Target, a bacterial carrier domain-containing protein: MPILHDMDAILREELGRRNCFPEHIQPEDQLTSLGFDSSSVLRVISVMEEHYELDYEKMTDGLWTVADLLRLISSK

Starting binder, a nanobody (VHH): QVQLQESGGGLVQPGGSLRLSCAASGSISKIKIMGWYRQDPGKGRELVALIFSPGITGYAGSVKGRFTISRDNAKNTVYLEMSSLKPEDTAVYYCNARARLLDGESRGFWGQGTQVTVSS

The site was a largely helical surface with hydrophobic and acidic residues. Binder F52 lay against target L42, I45, Y56 and M59, and binder L47 and L50 also met L42. Binder K32 formed salt bridges with target E49 and E53, and binder R98 with E49. Numbering is sequential along each chain rather than by an antibody scheme. All structures and binding effects were computed, and none was tested experimentally.

## Step 1

The binder bearing K32L+Y59D was predicted to engage the target less tightly than the starting sequence. Leucine could not keep the salt bridges to target E49 and E53, while binder Y59 had made a backbone hydrogen bond to target S38. No reliable pose emerged, and neither mutation could be singled out.

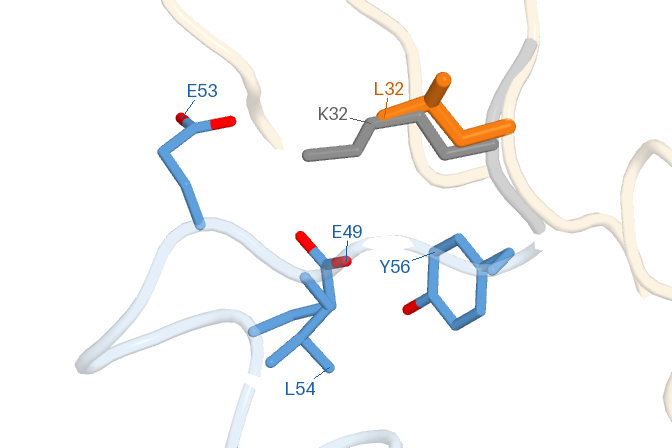
K32L overlaid on the earlier pose near target E49, E53 and Y56, with the old side chain gray, the new one orange and target residues blue. Throughout, dashed lines are the polar contacts of just the one model drawn; some don't hold up in repeat predictions, and the text doesn't count them.

## Step 2

With K32V+L50I+G58S, the modeled hold on the target loosened. The binding mode was uncertain. Losing the lysine's charge again was a plausible cause, although the other mutations both bordered target L42.

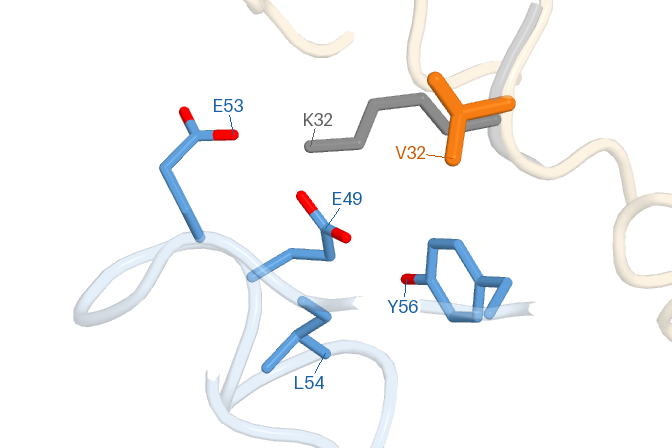
K32V overlaid on the earlier pose near target E49, E53 and Y56.

## Step 3

Under P54A, predicted affinity went down. The proline had rested against target Y56, and the variant could not be placed reliably. Alanine may have offered that ring too little nonpolar surface.

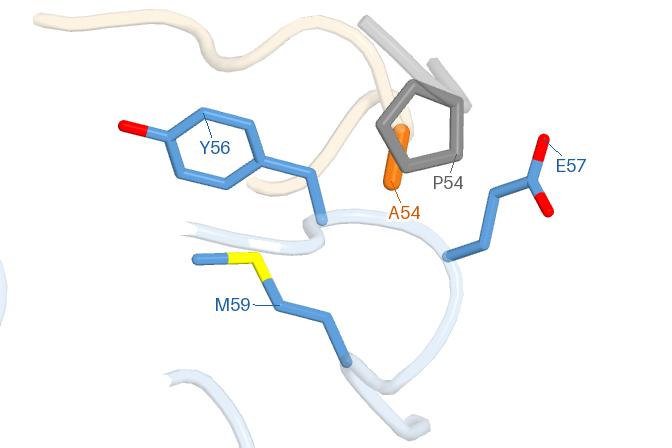
P54A with target Y56, E57 and M59.

## Step 4

Following F52Q, computed affinity decreased relative to the parent sequence. No dependable complex formed. A polar amide was presumably a poor substitute for phenylalanine among target L42, I45, Y56 and M59.

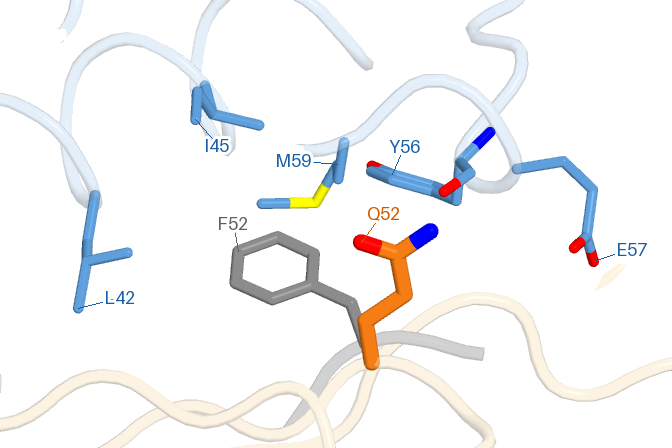
F52Q overlaid on the earlier pose near target L42, I45, Y56 and M59.

## Step 5

Versus the parent sequence, I33A+G58I+S106G was predicted to be about as good a binder. Binder A33 gave up the contact with target Y56, binder I58 reached target S38, L42 and W64, and position 106 stayed clear. The pose shifted, adding bonds to target E57 but losing packing at S39, I45 and E49. Gains and losses may have canceled, and the starting sequence remained the parent.

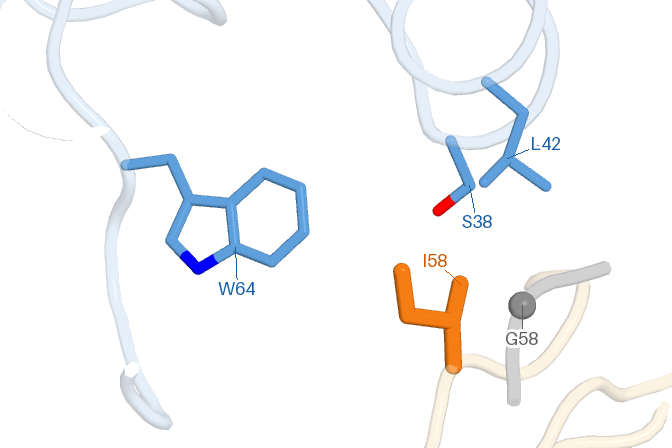
G58I with target S38, L42 and W64.

## Step 6

The binder bearing F52W was predicted to engage the target less tightly than the parent sequence. Its placement was unresolved. Tryptophan preserved aromatic character, so the hydrophobic patch around target L42 and M59 probably also selected for size and shape.

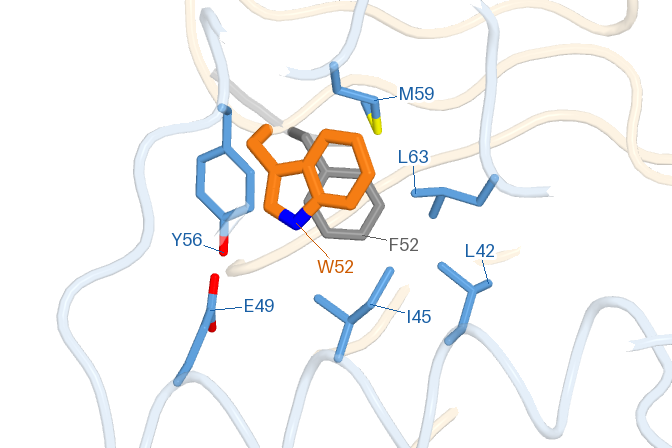
F52W with target L42, I45, Y56 and M59.

## Step 7

With G58V, the modeled hold tightened, and this variant became the parent sequence. Glycine had grazed target L42, and valine only brushed S38 and L42, which explained little. The benefit may have arisen elsewhere: binder K30 gained a salt bridge and binder S53 a hydrogen bond to target E57, and binder K32 bonded to the backbone of target L54. Packing on target S39 and I45 was lost.

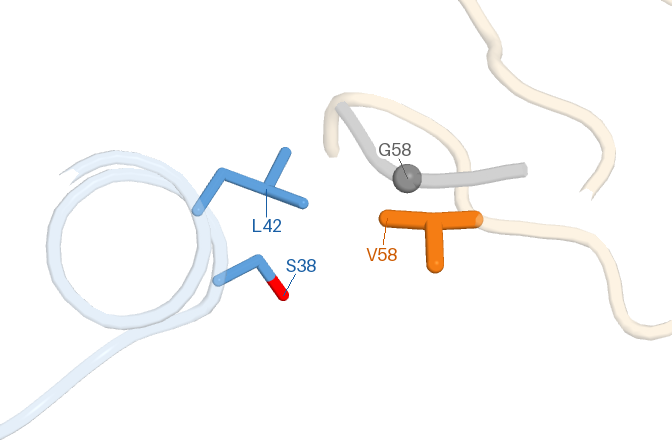
G58V with target S38 and L42.

## Step 8

Under P54A+I56L+G108K, predicted affinity went down sharply. Binder P54 had contacted target Y56, E57 and M59, binder I56 had met target M59 and G62, and binder G108 had no lasting contact. No credible pose resulted. P54A had been unfavorable alone, but its share here was unknown.

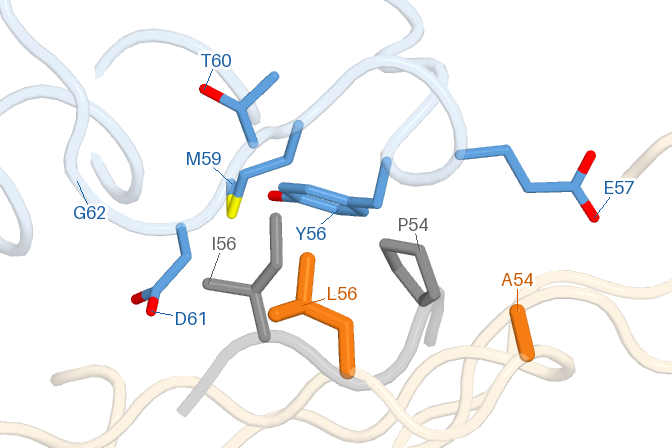
I56L and P54A with target Y56, E57, M59 and G62.

## Step 9

Following S53Q, computed affinity decreased greatly relative to the parent sequence. The serine had hydrogen-bonded to target E57, and the variant had no clear binding mode. In this parent's geometry, glutamine may have been too long to keep that bond.

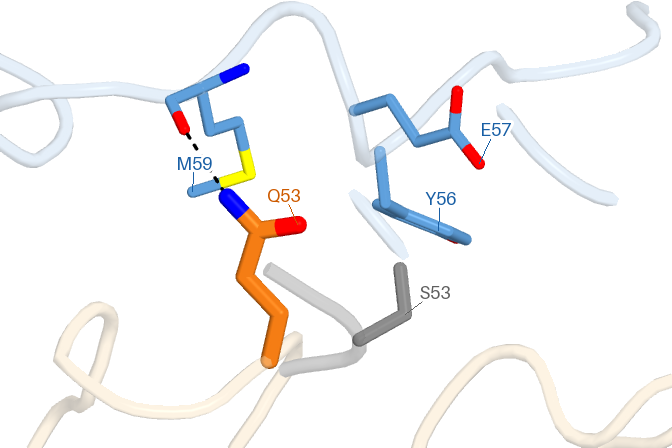
S53Q with target Y56, E57 and M59.

## Step 10

Versus the parent sequence, I33S was predicted to be the stronger binder, and it was carried forward. Isoleucine had pressed against target Y56, whereas serine scarcely reached it. Binder I56 gained contacts with target T60 and D61, and binder Y59 regained its backbone bond to target S38. The smaller side chain may have let CDR2 settle closer.

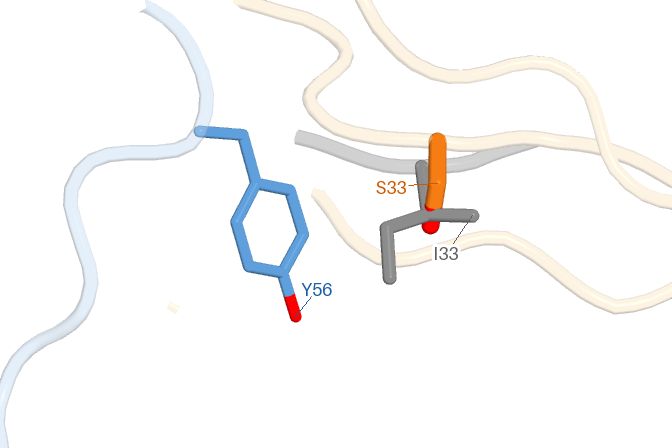
I33S with target Y56.

## Step 11

The binder bearing F52L+P54A+I56L was predicted to engage the target far less tightly than the parent sequence. The replaced CDR2 residues had together covered target L42, Y56, E57 and M59 through D61. No trustworthy pose remained, suggesting that hydrophobicity without the matching shape was insufficient.

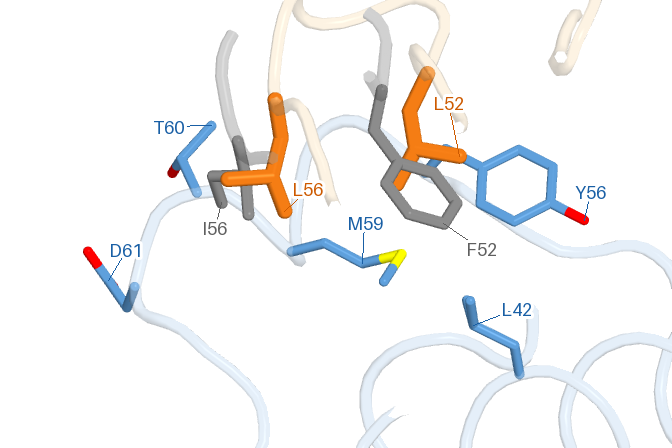
F52L and I56L with target L42, Y56, M59, T60 and D61.

## Step 12

With K32W+S53K, the modeled hold loosened greatly. The mutations removed binder K32's salt bridge to target E49 and binder S53's hydrogen bond to target E57. The complex was poorly defined, and the new lysine evidently did not compensate, despite the acidic surroundings.

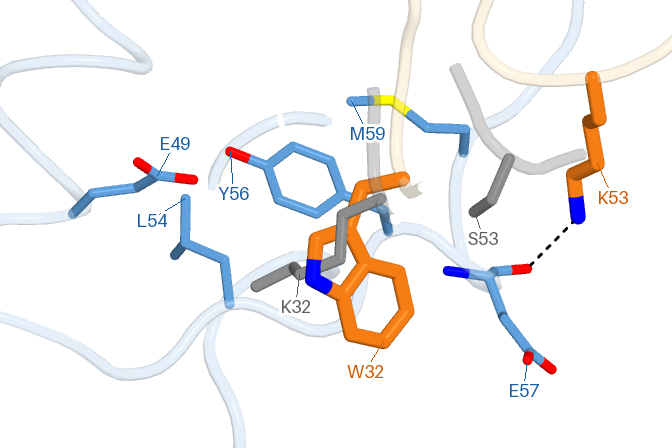
K32W and S53K with target E49, L54, Y56 and E57.

## Step 13

Under S33E, predicted affinity went down steeply. The serine had lightly touched target Y56, and the variant lacked a reliable pose. Glutamate probably brought unwanted bulk and negative charge toward an already acidic surface.

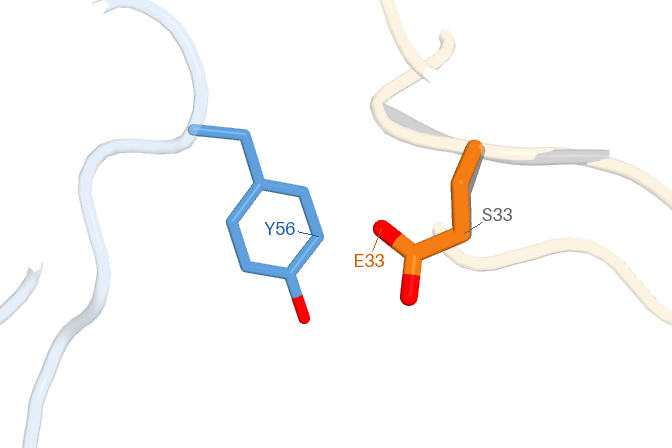
S33E overlaid on the earlier pose near target Y56.

## Step 14

Following S53E, computed affinity decreased greatly relative to the parent sequence. No convincing complex was obtained. A carboxylate replacing the hydroxyl bonded to target E57 would be expected to repel it.

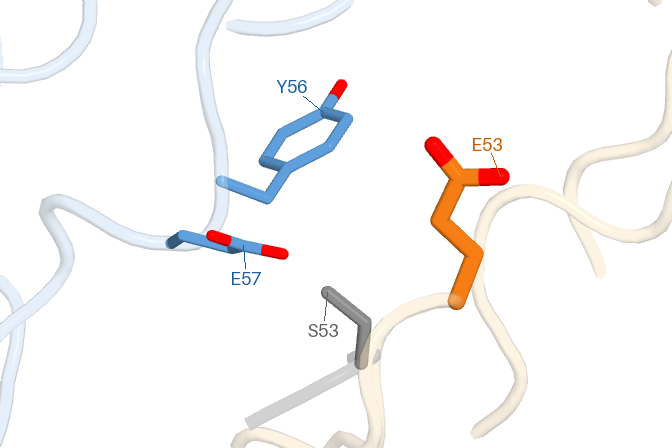
S53E with target Y56 and E57.

## Step 15

Versus the parent sequence, V58G+R98V was predicted to be the stronger binder, and it became the new parent. The restored glycine largely gave up valine's contact with target L42. Binder V98 exchanged arginine's salt bridge with target E49 for packing against E49 and E50.

The pose shifted, and binder S33 now hydrogen-bonded to target E49. Binder K32 traded its E49 salt bridge and its bond to the target L54 backbone for bonds to the backbone of target E49 and Y52, while binder K30 lost target E57. This rearrangement may have outweighed the lost charge pairs, but neither mutation was tested alone.

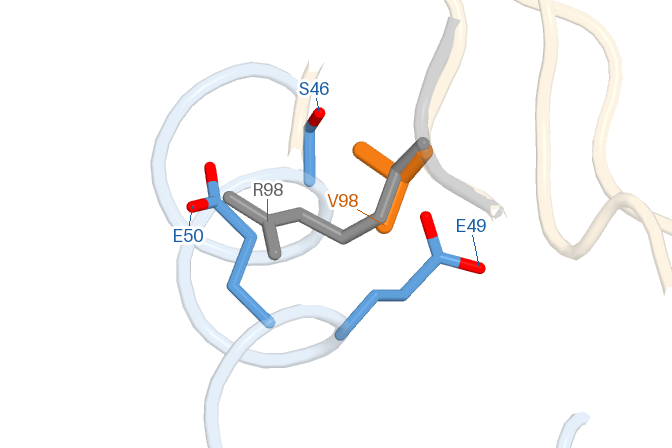
R98V, with the old binder overlaid on the new pose, near target S46, E49 and E50.

## Step 16

The binder bearing P54D was predicted to engage the target far less tightly than the parent sequence. Aspartate lay against target Y56 as proline had, so the contacts did not explain the drop. A negative charge near target E57 was a possible cause.

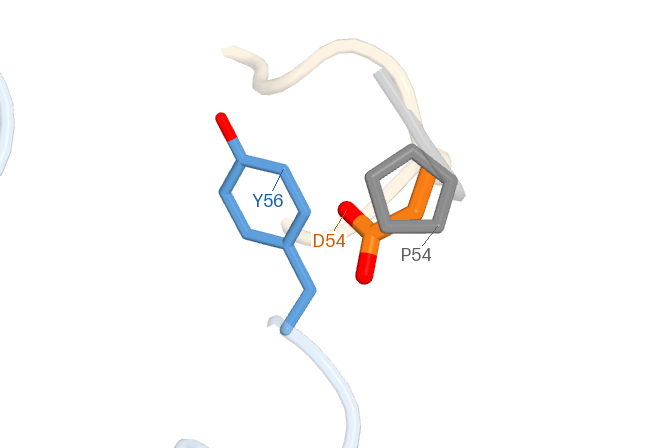
P54D with target Y56.

## Step 17

With S53Q+P54L+G108K, the modeled hold tightened, and all three mutations were retained. Binder Q53 packed against target Y56, which serine had only skimmed, and binder L54 extended proline's Y56 contact to target E57. Where glycine had barely reached target E50, binder K108 formed a salt bridge with it and a hydrogen bond to target S46. Binder L47 lost contact with target S39.

The individual contributions were not separated. S53Q had been unfavorable in step 9, but the serine's bond to target E57 had since disappeared, possibly freeing the position.

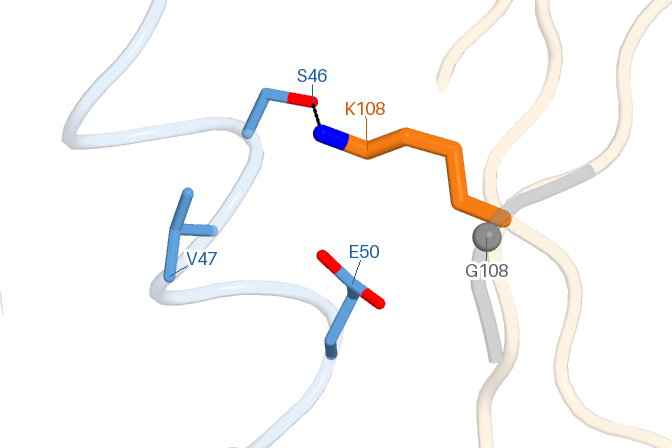
G108K with target S46, V47 and E50.

## Final design and target preferences

The step 17 variant was the best overall, with a confidently modeled interface and far stronger predicted binding than the start. It carried I33S+S53Q+P54L+R98V+G108K.

Final sequence: QVQLQESGGGLVQPGGSLRLSCAASGSISKIKSMGWYRQDPGKGRELVALIFQLGITGYAGSVKGRFTISRDNAKNTVYLEMSSLKPEDTAVYYCNAVARLLDGESRKFWGQGTQVTVSS

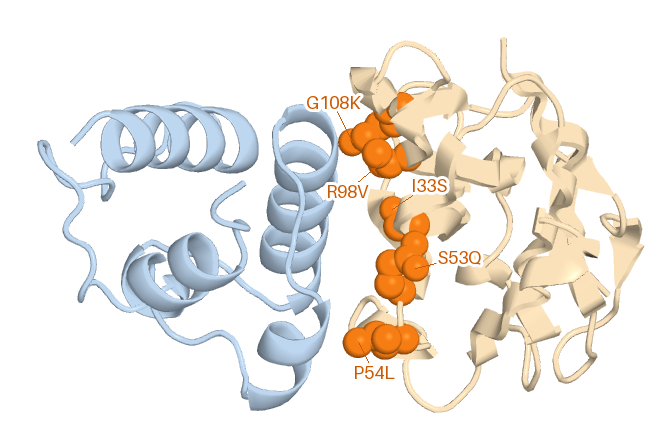
The final complex, with the target pale blue, the binder pale orange and side chains differing from the start as orange spheres.

The predictions favored a closely fitted nonpolar cover for target L42, I45, Y56 and M59. Binder F52 formed its center, flanked by binder L47, L50 and I56, and neither glutamine nor tryptophan could replace it. Binder position 54 suited proline or, in the final combination, leucine, rather than alanine or aspartate.

Along the target's acidic edge, the models favored binder K32 against E49 and E53, binder R100 against E53 and binder K108 against E50, although every K32 replacement came with other mutations. A small polar serine suited binder position 33, and valine served at position 98 without a salt bridge. Binder position 53 depended on context, favoring serine while it bonded to target E57 and accepting glutamine in the later pose. The clearest feature to avoid was added negative charge, since acidic residues at binder positions 33, 53 and 54 each greatly weakened predicted binding.